# Mutating a minibinder against a Shewanella STAS domain-containing protein

The target is a STAS domain-containing protein from Shewanella.

Target sequence: MAQFRNDDGYCYLTGRLAHSDVITLWPSREQLISADTQCIDCSGLDYIDSAGVAMLAQLVVKHQCAQLTFKMLPLQTQKLIDLYDLQAFFPEEAQ

Starting minibinder: MSLRERWIIFYKDFKNPLKESGAKEEYDDGYQFADMFKNVAKKSPDEKEFKKNRKEFIKKLKSQ

The two are predicted to dock like this:
Amino acid sequence: MAQFRNDDGYCYLTGRLAHSDVITLWPSREQLISADTQCIDCSGLDYIDSAGVAMLAQLVVKHQCAQLTFKMLPLQTQKLIDLYDLQAFFPEEAQ
Amino acid sequence: MSLRERWIIFYKDFKNPLKESGAKEEYDDGYQFADMFKNVAKKSPDEKEFKKNRKEFIKKLKSQ
């Protein structure tokens, strides 16, 4: 199951974010990403499916304090985003 | 498979785990989010109308 670890403007997303993990995490979704987060680091994300991509997109839309960016998106995740034309929800961190 | 058809699959793949999590359809904003994708796809009779409606949807979402 995926873990969201918040540290000083970054949220480190690790593990698996698939259908069964979305079931478990959805009730507490508002507590996963701290309000001061500006970037989600996905270097430890091992697996994601369409349910996970949808959950992340929804978290991005609901995040009010800053436009969330993404760092180290795995190739599989990028392919899913492209498949559904969702790139607008997943801007990569500049520089 | 067309992008319209992929959006139909996408919203279903999101609604299913929400339902299993116990999220209430009348209150949970996850259903509202999923329904936005569904409505754009379903109100578009062909790919031409879908591209037009998707453009308007993305504009609305980013203007919030």
């Amino acid at each position: 199951m995926a873990q969201f670890r918040n540290d000083d403007g970054y949220c480190y997303l690790t593990g698996r974010l698939a259908h069964s993990d979305v079931i478990t995490l959805w009730p507490s979704r508002e507590q996963l990403i701290s309000a001061d987060t500006q970037c989600i680091d996905c270097s430890g994300l091992d697996y994601i499916d369409s349910a996970g991509v949808a959950m992340l997109a929804q978290l991005v839309v609901k995040h009010q304090c800053a436009q969330l960016t993404f760092k180290m998106l795995p190739l599989q995740t990028q392919k899913l985003i492209d498949l559904y034309d969702l790139q607008a929800f997943f801007p990569e961190e500049a520089q | 498979m067309s992008l319209r058809e992929r959006w139909i699959i996408f919203y279903k793949d999101f609604k299913n785990p929400l339902k299993e999590s116990g999220a209430k359809e009348e209150y949970d904003d996850g259903y509202q989010f999923a329904d936005m994708f569904k409505n754009v796809a379903k109100k578009s009779p062909d790919e031409k109308e879908f591209k037009k409606n998707r453009k308007e949807f993305i504009k609305k979402l980013k203007s919030q």

All structures and binding effects here come from computation, not from measurement.

## Round 1: N16S and F33S

What happens with serines at binder positions 16 and 33, in the first and second helices? The pair is predicted to be deleterious. Position 16 only grazes target H19 either way. F33, however, lies against target A57 and Q58, and serine trades that packing for a hydrogen bond to Q58. Losing the ring is the likelier cause, though the two mutations are not separated.

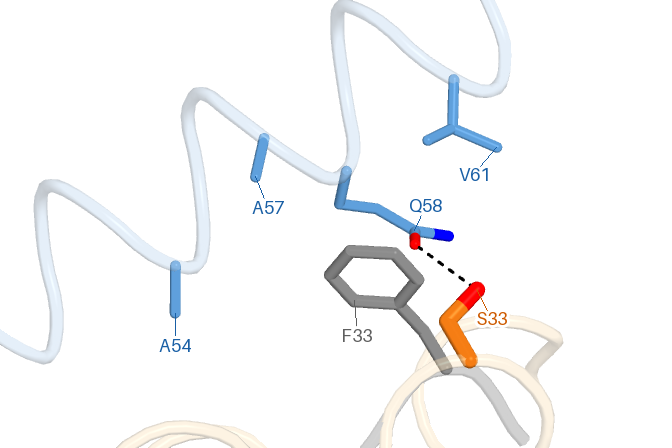
F33S near target A57, Q58 and V61, with the old side chain gray, the new one orange and target residues blue. Dashes in these pictures mark polar contacts in a single prediction; the text goes by what most predictions agree on, which may be fewer bonds.

## Round 2: F33M

Can methionine stand in for F33? The modelled interaction gets weaker. M33 keeps target A57 and Q58 and even reaches V61, but binder F14 loses target M55 and binder F37 loses target L86. A flexible chain may support its neighbours less well than a rigid ring.

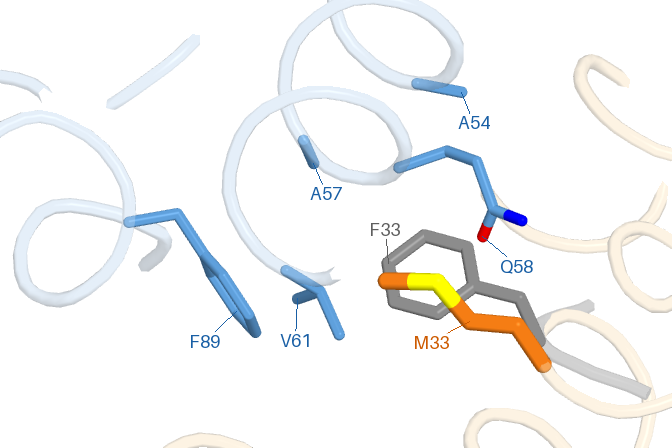
F33M beside target A57, Q58, V61 and F89.

## Round 3: D28W

How does tryptophan fare in the loop after the binder's first helix? D28W is predicted to be very damaging. The aspartate hydrogen-bonds to target W26 and forms a salt bridge with R29, whereas the uncharged, bulky tryptophan finds no lasting contact.

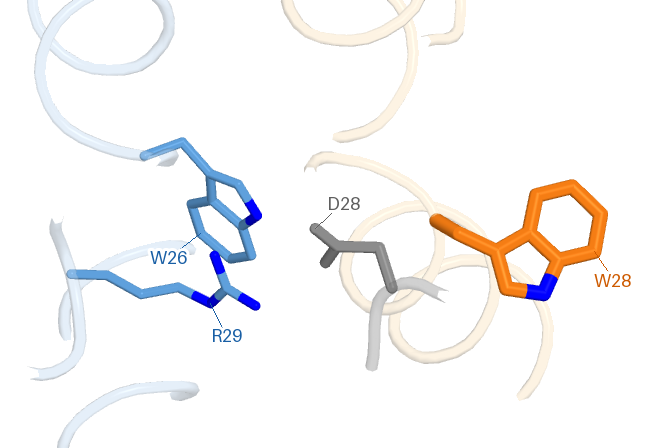
D28W with target W26 and R29.

## Round 4: D28T and R54K

What about threonine in that loop, with lysine in the third helix? Together they are predicted to be harmful. K54 preserves the arginine's salt bridge to target D85 and hydrogen-bonds to its backbone. T28 loses hold of target W26 and R29, so the missing carboxylate is again the main suspect.

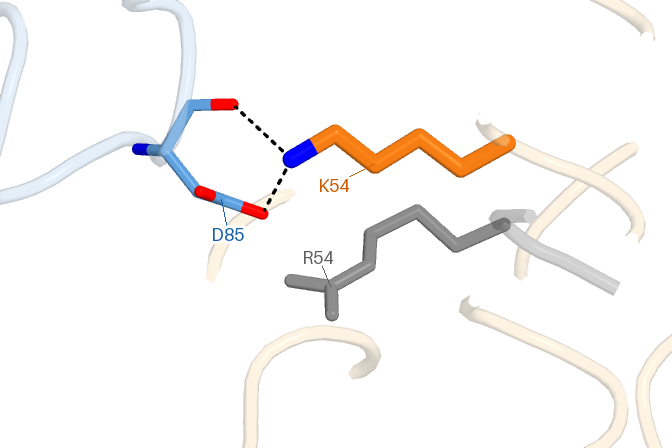
R54K next to target D85.

## Round 5: F14W

Does the first helix want a larger ring at position 14? F14W is predicted to be deleterious. Phenylalanine nestles against target W26, A54 and M55, while tryptophan retains only A54, perhaps because its shape fits this nonpolar patch less well.

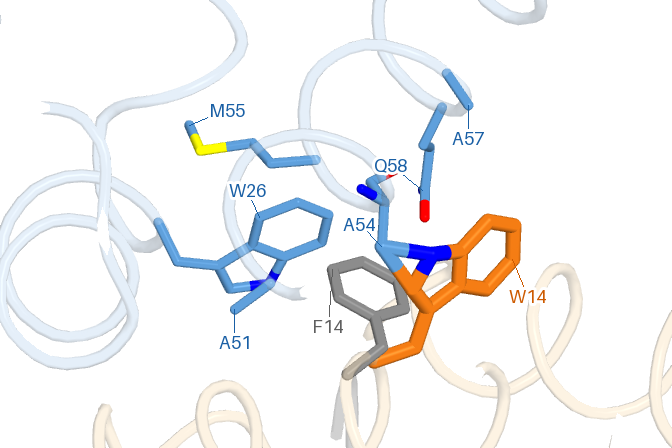
F14W among target W26, A54, M55 and Q58.

## Round 6: F14H

And a smaller, polar ring? The modelled interaction gets much weaker, and the binder can no longer be placed reliably. Histidine's nitrogens need hydrogen-bond partners, which the greasy surface of target W26, A54 and M55 probably supplies poorly.

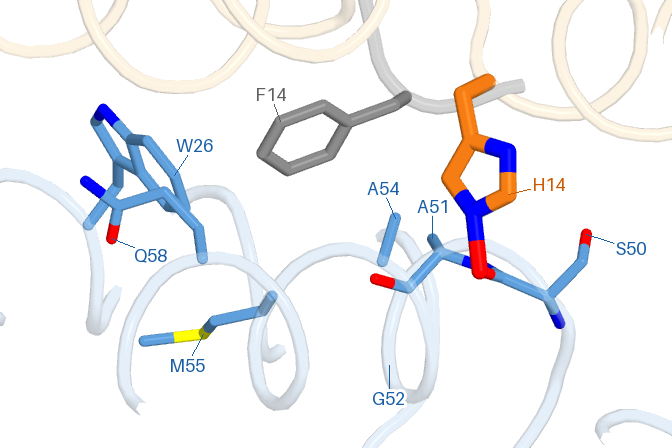
F14H with target W26, A54 and M55.

## Round 7: F33L

Will leucine serve at position 33? This mutation is predicted to be harmful. L33 holds target Q58 but lets go of A57, and binder F14 again loses target M55. Being hydrophobic is apparently not enough here.

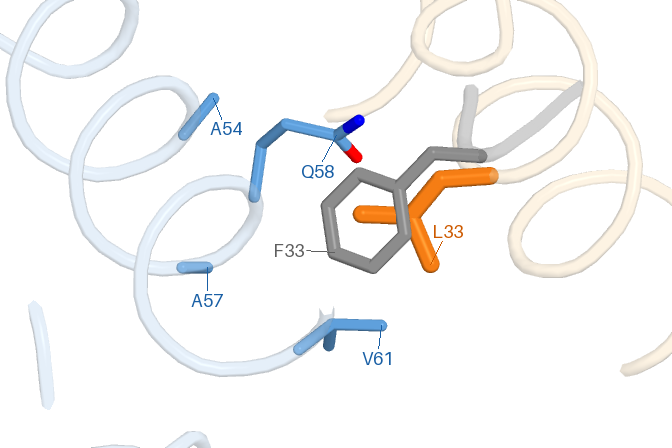
F33L near target A57, Q58 and V61.

## Round 8: F10E

What does glutamate do at position 10 of the first helix? It is predicted to be severely damaging, leaving the binding arrangement uncertain. F10 sits against target A54, Y84 and L86, where a carboxylate would likely shed its water without finding a compensating charge.

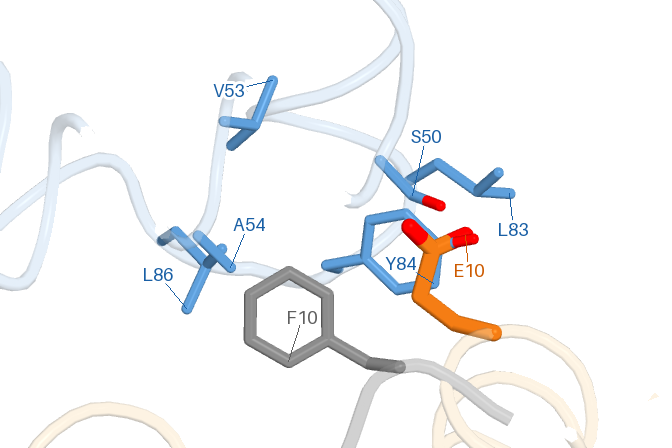
F10E, laid onto the earlier design's pose, with target A54, Y84 and L86.

## Round 9: D13N and L18N

How do two asparagines in the first helix fare? They are predicted to be strongly deleterious, and no dependable pose emerges. In the template, D13 hydrogen-bonds to target S50 and L18 rests on target W26. One mutation removes a charge and the other a nonpolar surface, and either could be responsible.

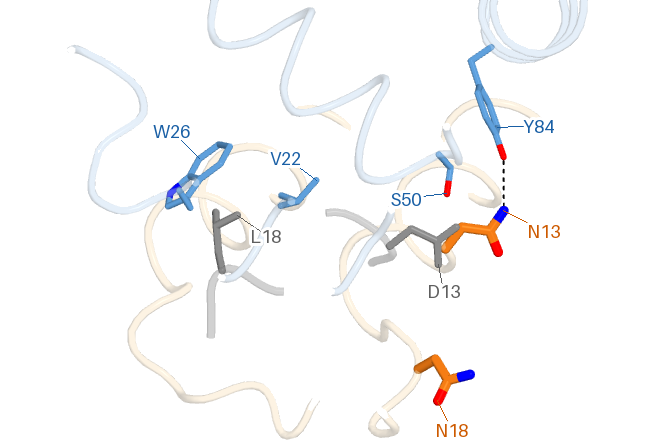
D13N and L18N with target V22, W26, S50 and Y84.

## Round 10: F14L

Does position 14 accept leucine? The modelled interaction gets weaker. Of the ring's partners, L14 keeps target A54 and misses W26 and M55. Earlier in the helix, binder L3 slips off target Y84 and D85, and binder R6 loses its hydrogen bond to the target's L83 backbone. F14 may help seat the whole helix.

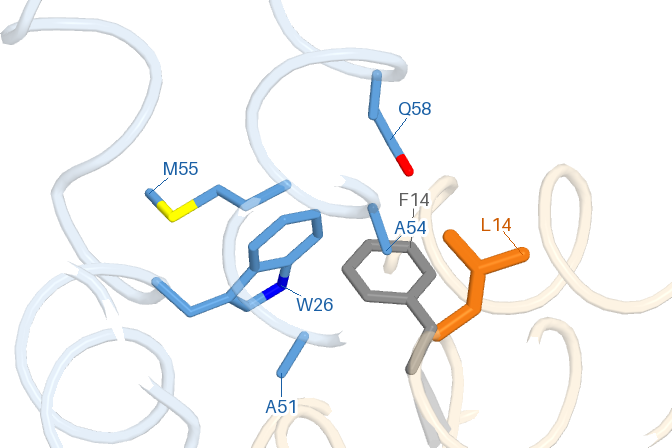
F14L facing target W26, A54 and M55.

## Round 11: F14W and E20M

Does tryptophan at 14 behave differently alongside methionine at 20? The combination is predicted to be damaging. This time W14 keeps target W26, A54 and M55 and adds V22. M20 stays against target I23 but gives up glutamate's hydrogen bond to H19, which now bonds to binder N16. Broader packing evidently does not guarantee a better design, and the contacts leave the cause unclear.

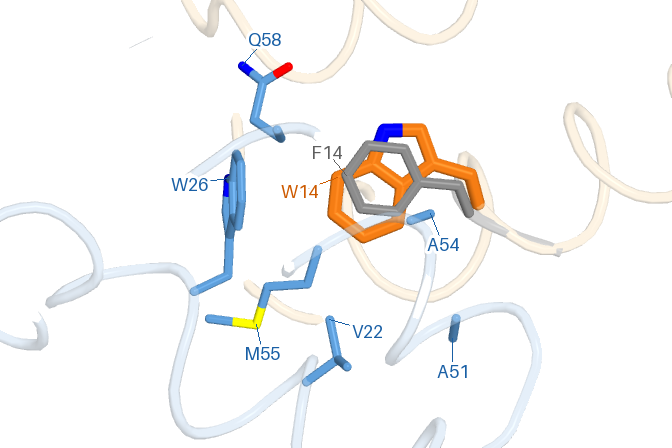
F14W with target V22, W26, A54 and M55.

## Round 12: K62L

What follows when lysine near the end of the binder's third helix becomes leucine? K62L is predicted to be beneficial, and this design becomes the template. The lysine only brushes target A88, while leucine settles against both A88 and F89. Covering this nonpolar patch plausibly outweighs the loss of binder R6's hydrogen bond to the target's L83 backbone.

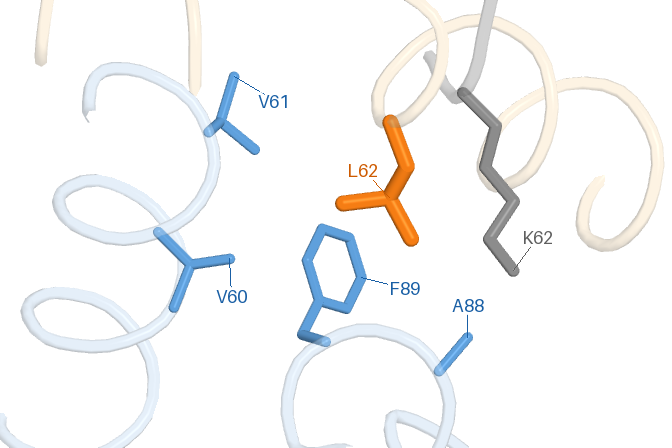
K62L with target V61, A88 and F89.

## Round 13: D29K

What if the charge at position 29, in the binder's second helix, is reversed? The mutation is predicted to be very harmful. D29 forms salt bridges with target R29 and K62 and a hydrogen bond to Q58. Lysine loses them all and only skims target W26 and R29, as expected of a positive charge facing positive residues.

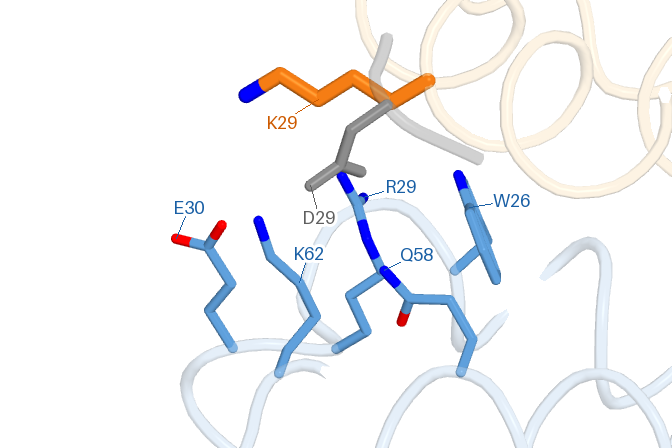
D29K with target W26, R29, Q58 and K62.

## Round 14: D35N

Does swapping an acid for its amide in the second helix matter? D35N is predicted to be highly advantageous and joins the template. Yet neither side chain makes sustained contact with the target. Elsewhere, binder R6 regains its hydrogen bond to the target's L83 backbone, and binder Q64 gains one to the target's V61 backbone. Against that, binder W7 loses target L86 and binder D29 nears the like-charged target E30. These shifts do not clearly explain so large an effect.

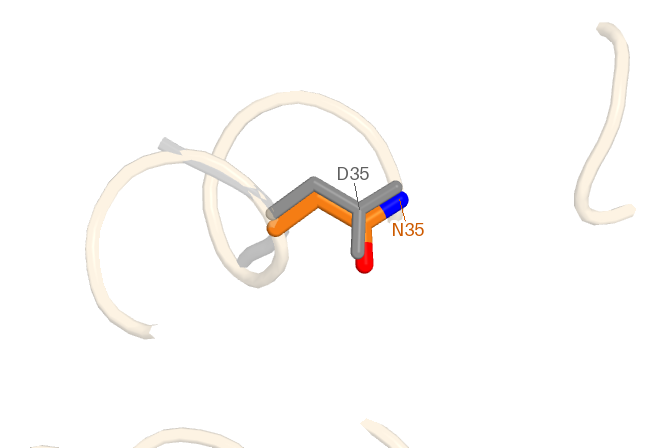
D35N, with no target residue close enough to draw.

## Round 15: R54Q and L61N

What do two amides in the third helix bring? The modelled interaction gets stronger, and both enter the template. Q54 replaces a salt bridge to target D85 with a hydrogen bond, and position 61 moves from target F89 to V61. Binder F10 gains target S50 and V53, and binder F14 gains target Q58, although binder E20 loses its bond to target H19. Better seating of the two rings may be the reason, but neither mutation can be credited alone.

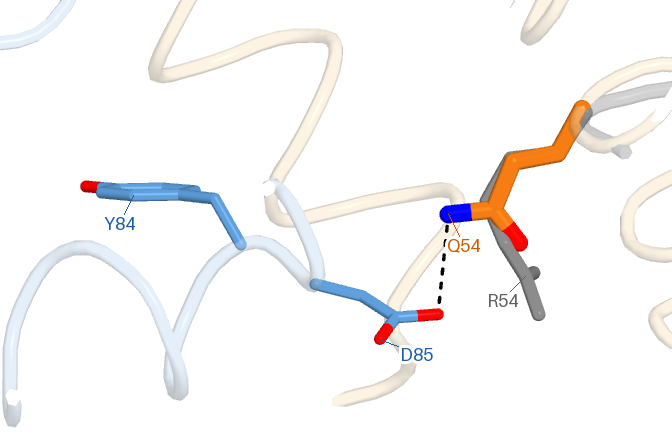
R54Q beside target Y84 and D85.

## Round 16: F33Q

Can glutamine take over position 33? It is predicted to be strongly deleterious. F33 now spans target A57, Q58, V61 and F89, and the polar replacement keeps only Q58. Binder F10 and F14 also lose some packing, suggesting that the three rings work together.

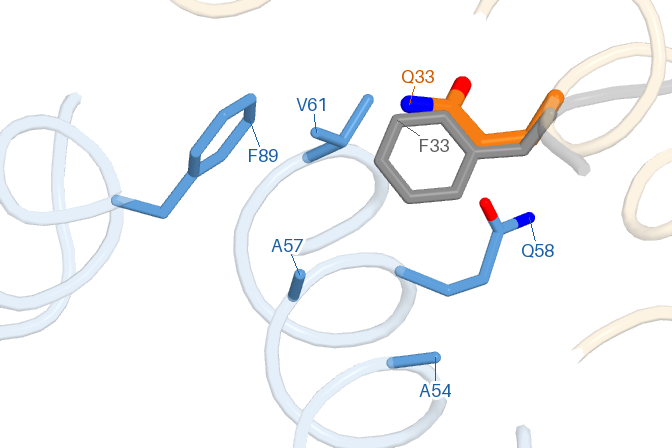
F33Q with target A57, Q58, V61 and F89.

## Round 17: F33L and L62G

How does the template respond to leucine at 33 with glycine at 62? The pair is predicted to be harmful. L33 retains only target Q58, and glycine, lacking a side chain, scarcely reaches target A88 and F89. Binder F14 also loses target W26 and M55. Both mutations remove nonpolar packing, so both may contribute.

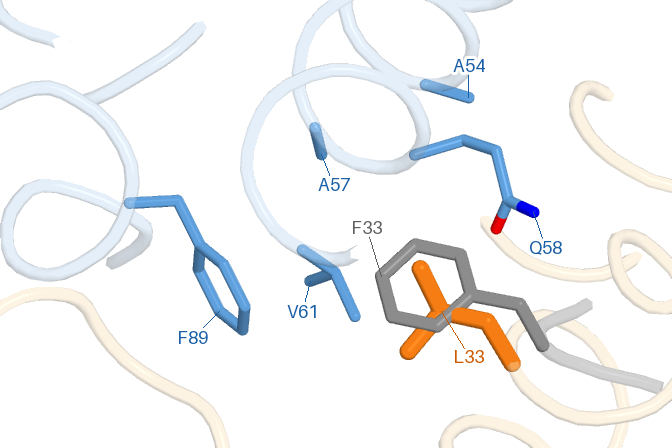
F33L near target A57, Q58, V61 and F89.

## The resulting design

The best design is the template from round 15, carrying D35N, R54Q, L61N and K62L. It is predicted to be much better than the start, with a confidently modelled interface.

Final sequence: MSLRERWIIFYKDFKNPLKESGAKEEYDDGYQFANMFKNVAKKSPDEKEFKKNQKEFIKKNLSQ

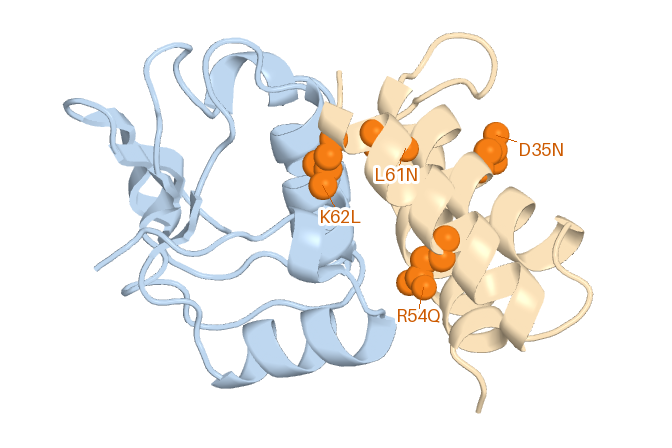
The final complex, with the target pale blue, the binder pale orange and the side chains that differ from the start as orange spheres.

## What this target wants

The predictions favor a core of binder phenylalanines: F10 against target A54, Y84 and L86; F14 against target W26, A54 and M55; and F33 against target A57, Q58, V61 and F89. Every replacement tried there fares worse, especially the polar mutations F10E, F14H and F33Q. Leucine at binder position 62 extends the nonpolar cover to target A88 and F89.

Around that core, they favor acids at binder positions 28 and 29, facing target R29 and K62, and argue against a bulky ring at 28 or a positive charge at 29. Binder D13 and L18 are best kept, and Q54 with N61 is favored, though each pair is tested only together. Away from the interface, the predictions prefer asparagine to aspartate at binder position 35, for reasons the contacts do not reveal.